User: The target is 2-hydroxychromene-2-carboxylate isomerase from Bacillaceae.

Target sequence: MTVKIQVFSDFVCPFCFIGEEPLRQAVEGKDVEVEFMPFELRPYPMEGMSPNSDYIQQAYKQSVQPLAQRFGVQMELPMDLDPVPHTHLAHQGYQFAKEHGVGQAYVDAVFKAYWQEGQNIGDVTVLTGIVRELGLNEAAFQDAITGGTYVQDHKEALNLAKNAEVQAVPTFIIGNQKLQGLHSKESIEQVIEDEANGGMFEGASCGPEGC

Starting minibinder: GEENLSDEELFEKAKEIINFGYWSAFPAKAVVAALEKELFKKMSNELKIKILDYLLKKMDKRIKSGWSKELIEEAKEEVKELKKEYEEKLKEEQ

A model of the two together, with the target as the first chain:
């Protein structure tokens, strides 16, 4: 039985970016379907936070950097992007990319653009460049974003996070289990195995014919 | 502003720092560093201990709700060591 994983995530969440690596490793070569589930840490049009605030600087230095190092993830907080960009357009771009069969590749490219290249992922021009590099139609993308084609789809996606009672990101829903925050590759692998075997236990119930 | 905040006002501000969700996934060192920088200089050792107990309870709830036990338990040991330091300071005041 294919195990389904929903990853509630936001592009400007550093632990969401770090968490991509143990997840990638845990699912490698397994019968698993992974779906990116949009979340906005500060929903548009809430005022964004400053990367230069004492709180963000302390959290980054004391928690993010050591965990990135522990998980083998190269990243930098984009100090020039002040406030932290809104991600609603990046998430609408995900709806476009998913419709064209490259959803995860788009997710990876947007994360890289922000955390490794310091690009403003709230900017349609930056997002259009990502779509171009993925081989998708630039004009169709720009028309869809500026015309609001995916606004309602994105709103519905955010409601899924609300209905799942997601209070922090990243959150992984793996089968029937909910993992919040960063988890090791081994922790994720164990949950995948448990969910695959949980189905086997139910299917392995003995009838009159035996096992 | 208010240079002489009450213990209740200081505790509420500390809870805001502890409960801030944007970077809260594994917050213990960052949360403690923020508390020390912004509030602890204005607090009695007794109040610091109370706040660290609140933080420890929040961390236990996270383990129960699906956060990494391994990562949270490691962070809790550092918080417990800091709490012990303030408990020793409180005894010296008595």
């Amino acid at each position: 039985m294919t195990v389904k994983i929903q990853v509630f995530s936001d592009f400007v969440c550093p632990f969401c970016f770090i968490g991509e690596e143990p997840l990638r490793q845990a699912v490698e070569g397994k019968d698993v379907e992974v779906e990116f589930m949009p979340f906005e840490l500060r929903p548009y049009p809430m005022e964004g936070m400053s990367p230069n605030s004492d709180y963000i600087q302390q959290a980054y230095k004391q928690s993010v950097q050591p965990l990135a190092q522990r998980f083998g993830v190269q990243m930098e907080l984009p100090m020039d992007l002040d406030p932290v960009p809104h991600t609603h357009l990046a998430h609408q771009g995900y709806q476009f990319a998913k419709e064209h069969g490259v959803g995860q590749a788009y997710v990876d490219a947007v994360f890289k653009a922000y955390w490794q290249e310091g690009q403003n992922i709230g900017d349609v021009t930056v997002l259009t460049g990502i779509v171009r590099e993925l081989g998708l139609n630039e004009a169709a993308f720009q028309d869809a974003i500026t015309g609001g084609t995916y606004v309602q789809d994105h709103k519905e996606a955010l409601n899924l996070a609300k209905n799942a009672e997601v209070q922090a990101v990243p959150t992984f829903i793996i089968g029937n289990q909910k993992l919040q925050g960063l988890h090791s590759k081994e922790s994720i692998e164990q949950v995948i195995e448990d969910e695959a075997n949980g189905g086997m236990f139910e299917g392995a119930s003995c009838g009159p014919e035996g096992c | 502003g208010e240079e002489n905040l009450s213990d209740e006002e200081l505790f509420e501000k500390a809870k805001e720092i502890i409960n801030f969700g944007y970077w809260s996934a594994f917050p213990a060192k960052a949360v403690v560093a923020a508390l020390e920088k912004e509030l602890f200089k204005k607090m009695s050792n007794e109040l610091k201990i109370k706040i660290l107990d609140y933080l420890l309870k929040k961390m236990d709830k996270r383990i129960k709700s699906g956060w990494s036990k391994e990562l949270i338990e490691e962070a809790k040991e550092e918080v417990k060591e800091l709490k012990k330091e303030y408990e020793e300071k409180l005894k010296e005041e008595q």

All structures and binding outcomes here are computed predictions, with no measurements behind them.

What does S68H do, in the binder's loop between helices 3 and 4?

Reply: S68H sharply reduces predicted binding. In the starting design, binder Ser68 rests against target His183 and forms a backbone hydrogen bond to it. With histidine there, the candidate has no reliable placement on the target. The ring may be a poor fit for this loop, though that is only an inference. The starting design remains the incumbent.

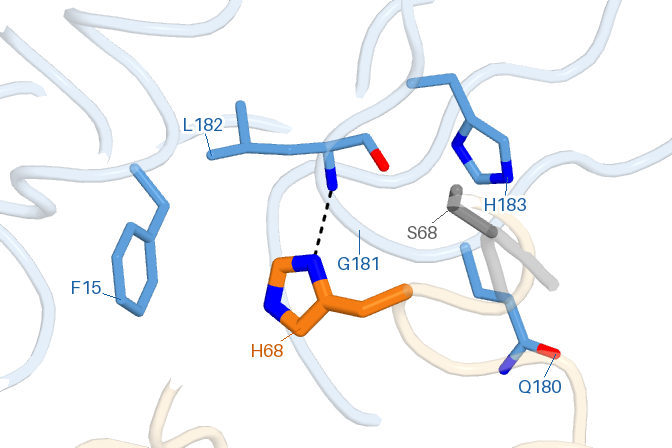
S68H near target Gln180, Leu182 and His183, with the old side chain in gray, the new one in orange and target residues in blue. Throughout, dashed lines are the polar contacts of just the one model drawn; a bond that most other predictions lack is treated as absent in the text.

User: What about A25G, in the loop after helix 1?

Reply: Predicted affinity decreases with A25G. The methyl group of binder Ala25 lies against target Phe15, which glycine only grazes. The binder also shifts: its Tyr22 loses target Leu41, and its Trp23 loses target Pro14 and Ile56. In this setting, alanine seems to help hold the nearby aromatic residues in place, and it stays.

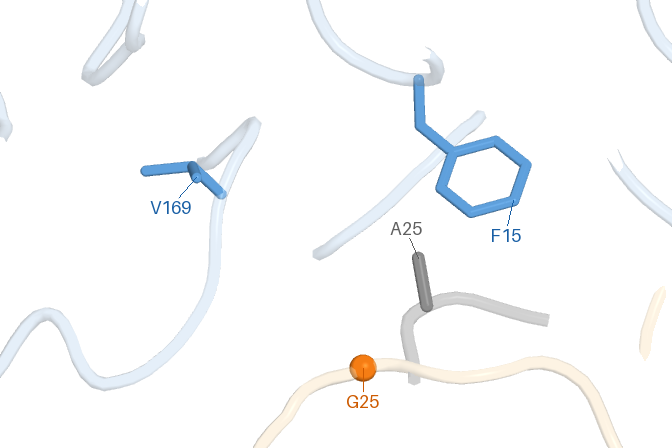
A25G with target Phe15 and Val169.

User: How does Y22L in helix 1 fare?

Reply: Y22L gives a much poorer predicted binder. Binder Tyr22 sits against the hydrophobic side chains of target Leu41, Met49 and Ile56, whereas the leucine candidate cannot be positioned with confidence. Leucine is hydrophobic too, so the patch probably needs the reach or flat face of the ring in this arrangement.

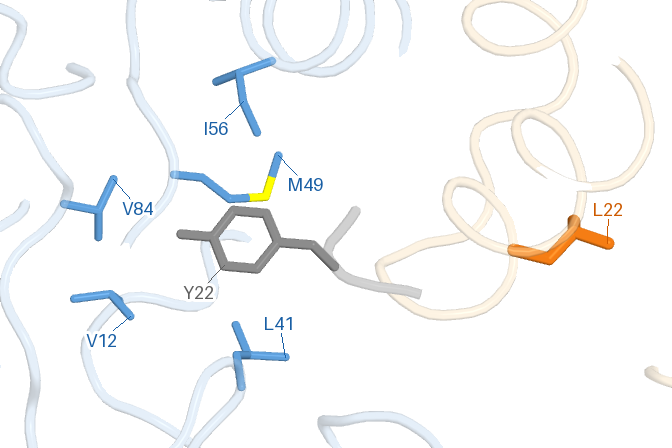
Y22L overlaid on the earlier design's pose, with target Leu41, Met49 and Ile56.

User: And a smaller residue at position 68, with S68A?

Reply: S68A is expected to reduce affinity greatly. No dependable complex emerges to show what replaces the contact between binder Ser68 and target His183. Since alanine is smaller than serine, bulk alone cannot explain the losses at this position. The hydroxyl may matter, perhaps by stabilizing the shape of the loop.

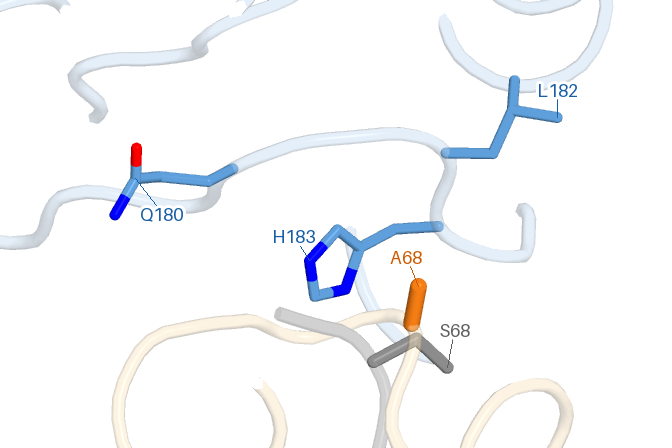
S68A placed on the earlier design's pose, beside target Gln180, Leu182 and His183.

User: What happens with L71P in helix 4?

Reply: Predicted affinity falls steeply with L71P. Binder Leu71 makes a hydrophobic contact with target Leu182, and with proline the binding mode becomes uncertain. Proline lacks both leucine's reach and the backbone NH used in helical hydrogen bonding, so it could remove the contact and distort the helix at once.

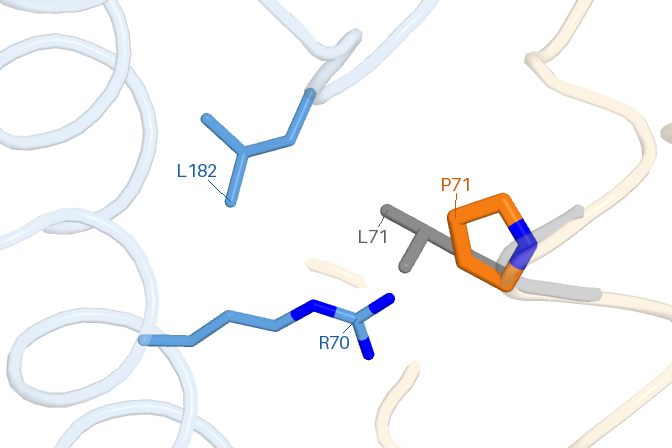
L71P superimposed on the earlier design's pose, with target Arg70 and Leu182.

User: How does a hydrophobic substitution at position 68, S68L, compare?

Reply: The S68L candidate is a far poorer predicted binder than the incumbent. Where serine lies against target His183, leucine yields no trustworthy arrangement. It adds branched bulk and removes the hydroxyl, and either change might unsettle the loop.

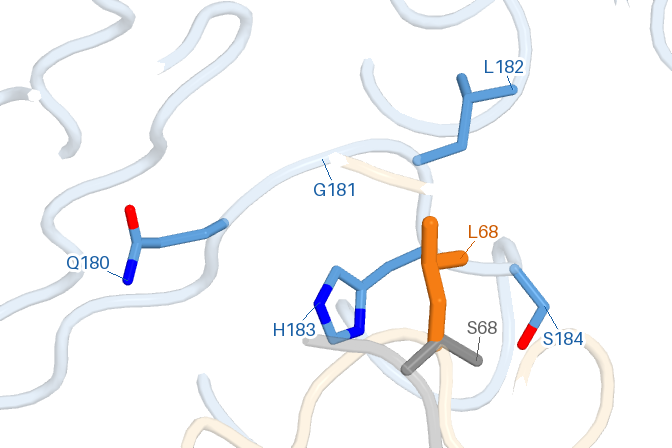
S68L laid over the earlier design's pose, alongside target Gln180, Leu182, His183 and Ser184.

User: What does W23M do in helix 1?

Reply: W23M strongly reduces predicted binding. Binder Trp23 nestles among target Pro14, Ile56, Ala59, Tyr60, Val64, Leu77 and Trp115, a largely hydrophobic pocket. Methionine merely brushes a different stretch, target Gln167, Ala168 and Val169, and the binder moves. Its Phe26 gains target Tyr55 and Ala59 and its Pro27 gains target Phe15, but its Tyr22 and Ala25 lose target Leu41 and Phe15, respectively. A thin, flexible chain apparently cannot replace the broad indole as an anchor.

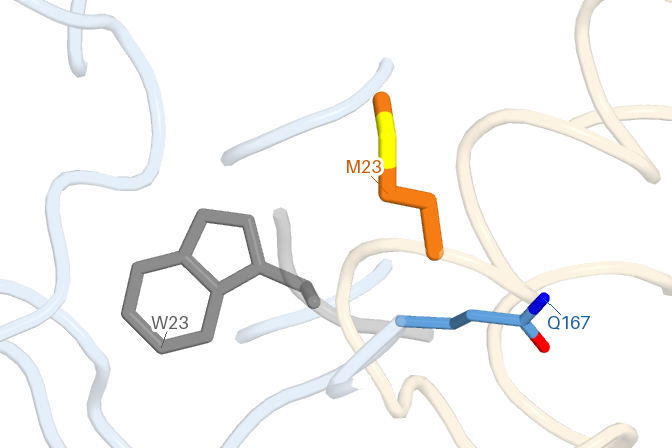
W23M near target Gln167, with the old binder overlaid on the new pose.

User: And G66L, just after helix 3?

Reply: G66L brings a large decrease in predicted affinity. Binder Gly66 forms a backbone-to-backbone hydrogen bond with target Gln180, and its backbone also bonds to target His183. The leucine candidate finds no convincing placement. Glycine allows a close approach and backbone angles that are difficult for other residues, and this loop plausibly depends on that.

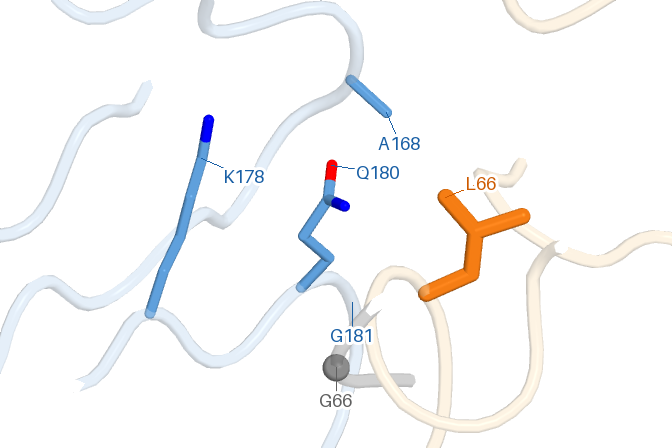
G66L set on the earlier design's pose, with target Ala168, Lys178, Gln180 and Gly181.

User: What about a charge at position 68, with S68D?

Reply: Predicted binding is greatly reduced by S68D. Serine's contact with target His183 gives way to a complex too uncertain to interpret. Aspartate is fairly small and accepts hydrogen bonds, so polarity alone seems insufficient. Together with histidine, alanine and leucine, it suggests a preference for serine's combination of small size, neutrality and a hydroxyl. The incumbent is still the starting design.

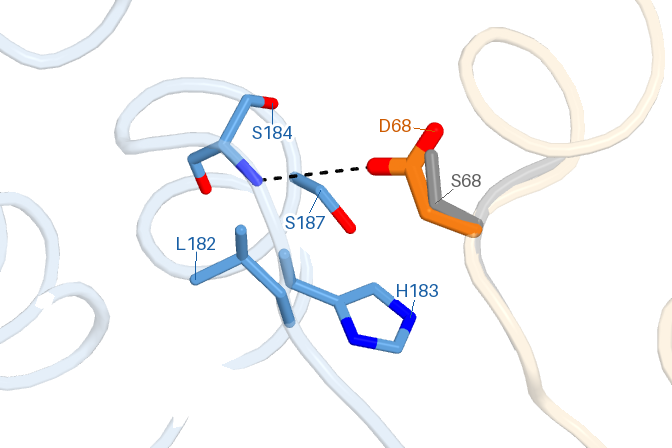
S68D with target Leu182, His183, Ser184 and Ser187.

User: How does A30G in helix 2 fare?

Reply: Predicted binding is improved with A30G. Binder Ala30 touches target Ala59, while Gly30 instead makes a backbone hydrogen bond to target Ser63. Binder Tyr22 also gains contact with target Tyr55. Glycine usually costs some helix stability, but removing the methyl may let helix 2 settle closer to the target's helix. This candidate becomes the incumbent.

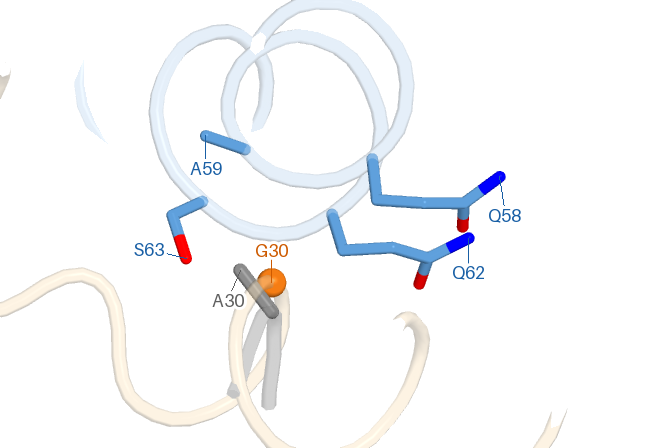
A30G beside target Gln58, Ala59, Gln62 and Ser63.

User: With Gly30 in place, what does A25G do?

Reply: Here A25G is expected to reduce affinity. Alanine's contact with target Phe15 again dwindles to a glancing one. Binder Tyr22 loses its contact with target Tyr55, binder Trp23 loses a backbone hydrogen bond to that same residue, and binder Ala33 parts from target Gln62. The methyl still appears to support the surrounding interface, so the incumbent keeps A30G alone.

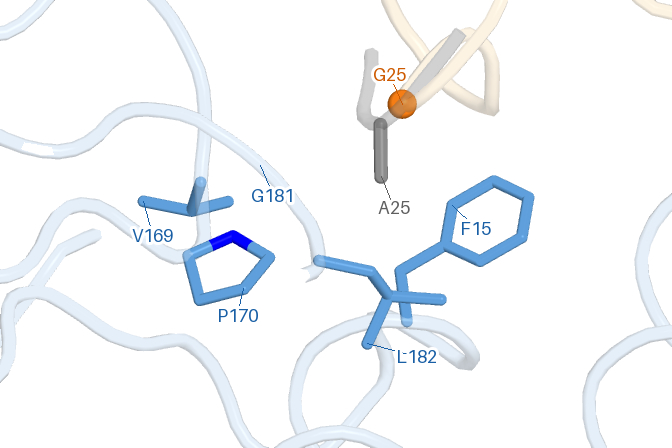
A25G among target Phe15, Val169, Pro170, Gly181 and Leu182.

User: What is the effect of W23I?

Reply: W23I makes a much poorer predicted binder. In the incumbent, Trp23 fills its hydrophobic pocket, donates a hydrogen bond to the backbone of target Val12 and bonds through its own backbone to target Tyr55. Ile23 instead pairs its backbone with that of target Val169. Binder Gly21 gains a backbone bond to target Tyr55 and binder Phe26 reaches target Phe15 and Ala59, but binder Tyr22 loses target Leu41, Arg42 and Met49. As with methionine, hydrophobicity seems inadequate without the indole's size and ring NH.

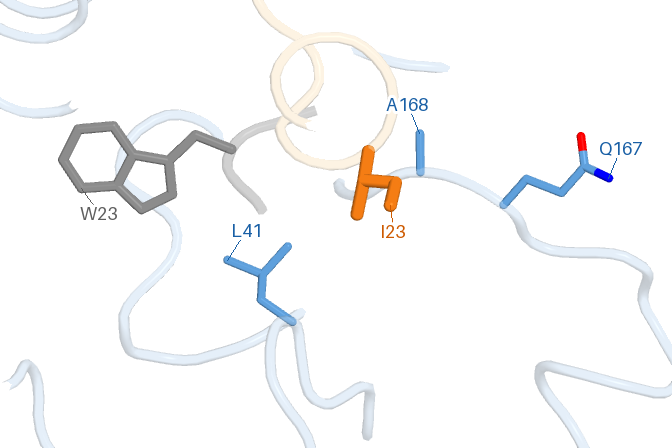
W23I with target Leu41, Gln167 and Ala168, the old binder superimposed on the new pose.

User: And F26E, in the loop between helices 1 and 2?

Reply: Predicted affinity increases with F26E. Binder Phe26 touches target Leu67 in the starting design but has no consistent partner in the incumbent. Glu26 lies against target Phe15 and Ser63 and hydrogen-bonds to Ser63. Glutamate probably suits this mixed surface because its methylenes can meet the ring while its carboxylate accepts a bond from the hydroxyl.

Helix 1 contacts change too. Binder Tyr22 leaves target Leu41, Arg42 and Met49 for Gln167, binder Trp23 gains target Phe39, and binder Ile17 gains target Tyr55, so the benefit may not be purely local. The incumbent now carries F26E and A30G.

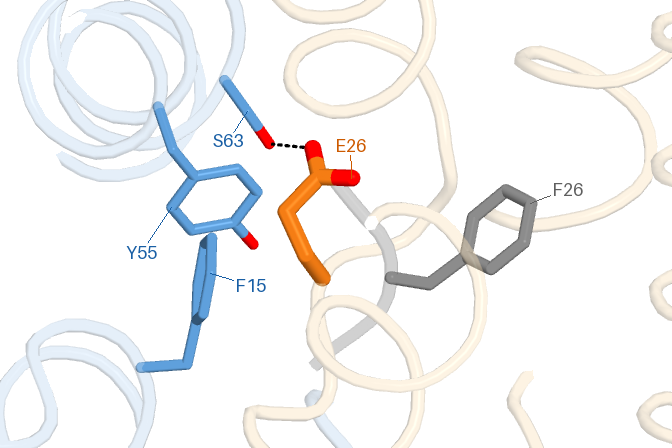
F26E with target Phe15, Tyr55 and Ser63.

User: What does A25G do on this incumbent?

Reply: This time A25G is expected to enhance affinity. With Glu26 present, binder Ala25 only skims target Phe15, Ala168, Val169, Pro170 and Gly181. Gly25 forms a backbone-to-backbone hydrogen bond with target Val169, and binder Ser24 gains contact with target Leu41. The methyl seems to contribute little now, and removing it may let the backbone approach. Only F26E separates this candidate from the previous A25G candidate, so the reversal depends on that neighbor. A25G joins the incumbent.

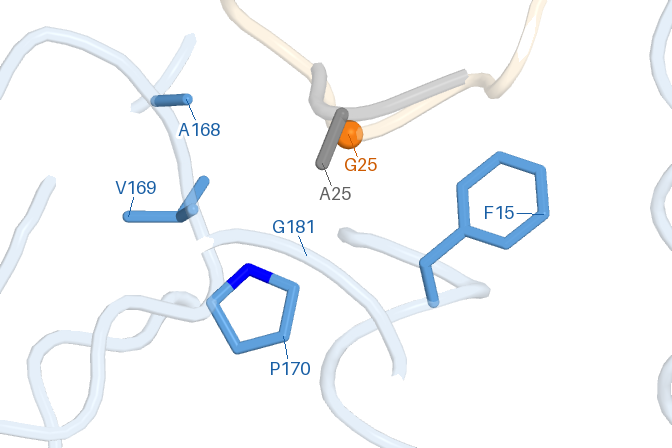
A25G alongside target Phe15, Ala168, Val169, Pro170 and Gly181.

User: How about F20M in helix 1?

Reply: Predicted binding is essentially unchanged by F20M. Methionine covers target Met49 and Tyr55 as phenylalanine does, suggesting that either hydrophobic side chain serves. Binder Gly21 gains a backbone bond to target Tyr55 and binder Tyr22 meets target Ala168, while binder Trp23 loses target Phe39, Gln167 and its bond to the Leu41 backbone. These changes may offset each other. The incumbent keeps Phe20.

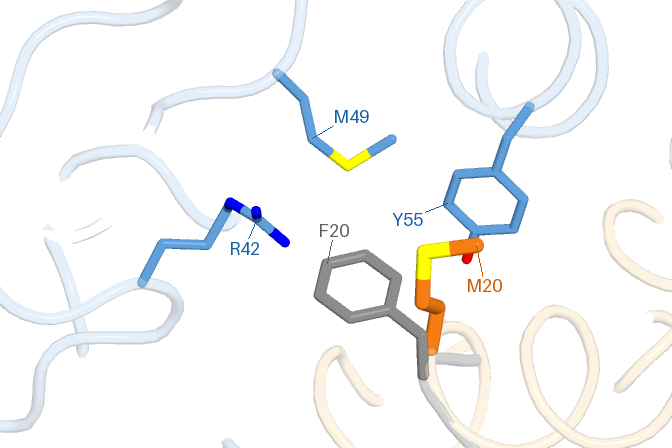
F20M near target Arg42, Met49 and Tyr55.

User: What does E38D in helix 2 do?

Reply: E38D leaves predicted affinity about the same. Binder Glu38 touches target Asp54, despite their shared negative charge, and hydrogen-bonds to the backbone of target Tyr55. The shorter aspartate loses those interactions yet stays near the like charge. The contacts do not explain why this costs so little. Glu38 is retained.

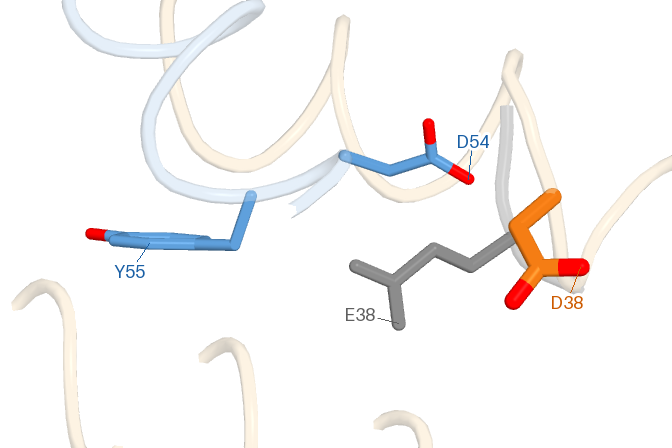
E38D with target Asp54 and Tyr55.

User: And W67T, in the loop between helices 3 and 4?

Reply: W67T greatly reduces predicted binding. Binder Trp67 spreads across target Ala168, Gln180 and Gly181, and the threonine candidate has no well-defined position on the target. Small residues such as alanine and glycine leave a surface that an indole can cover, but threonine is probably too short to span it. The incumbent stands.

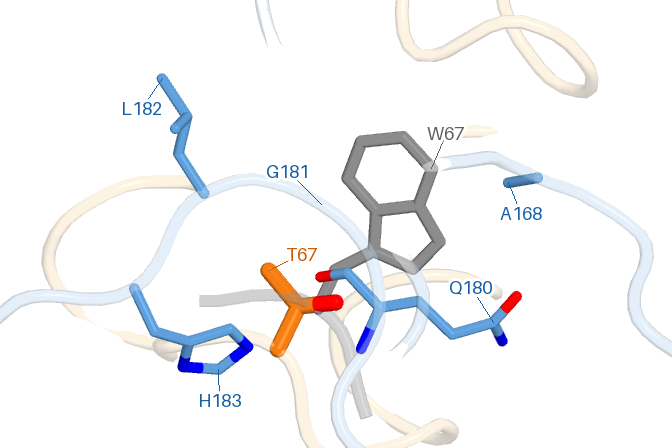
W67T overlaid on the earlier design's pose, with target Ala168, Gln180 and Gly181.

User: Which design is best overall?

Reply: The incumbent carrying A25G, F26E and A30G, which is a far better predicted binder than the starting design and has a confidently modelled interface.

Final sequence: GEENLSDEELFEKAKEIINFGYWSGEPAKGVVAALEKELFKKMSNELKIKILDYLLKKMDKRIKSGWSKELIEEAKEEVKELKKEYEEKLKEEQ

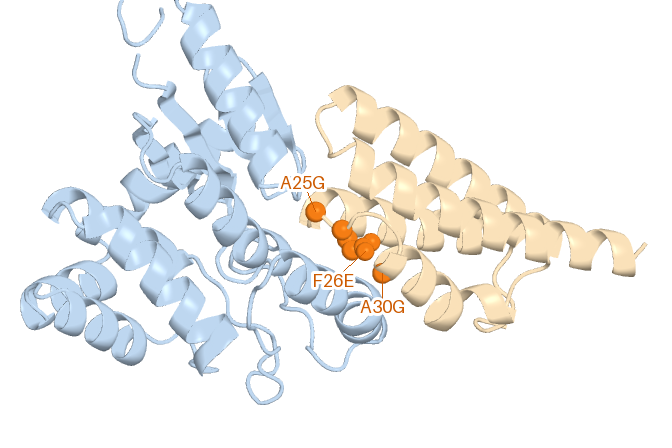
The whole final complex, with the target in pale blue, the binder in pale orange and the substitutions A25G, F26E and A30G as orange spheres.

User: What does this target want from a binder?

Reply: The predictions favor large aromatic anchors beside closely fitting backbone. Binder Trp23 ends up against target Phe39, Leu41 and Gln167, although its replacements are tested only in its earlier pocket. The backbones of binder Trp23 and Gly25 bond to target Val169, while binder Glu26 offers a hydrogen-bond acceptor to target Ser63. Glycine is favored at binder position 30, and at 25 only once Glu26 is present.

Along target Gln180 to His183, the predictions favor keeping the binder's compact Gly66, broad Trp67, small polar Ser68 and hydrophobic Leu71. Binder Glu70 and Glu74 form modelled salt bridges with target Arg70, though no substitution tests their value. There is some freedom at binder position 20, which accepts phenylalanine or methionine, and at 38, which accepts either acidic residue.

To preserve predicted affinity, avoid shrinking either anchoring tryptophan, adding bulk at 66, replacing Ser68 or putting proline at 71. Leucine at 22 is also disfavored in the starting arrangement, but Tyr22 is not among the final design's main contacts, so that preference may depend on its neighbors.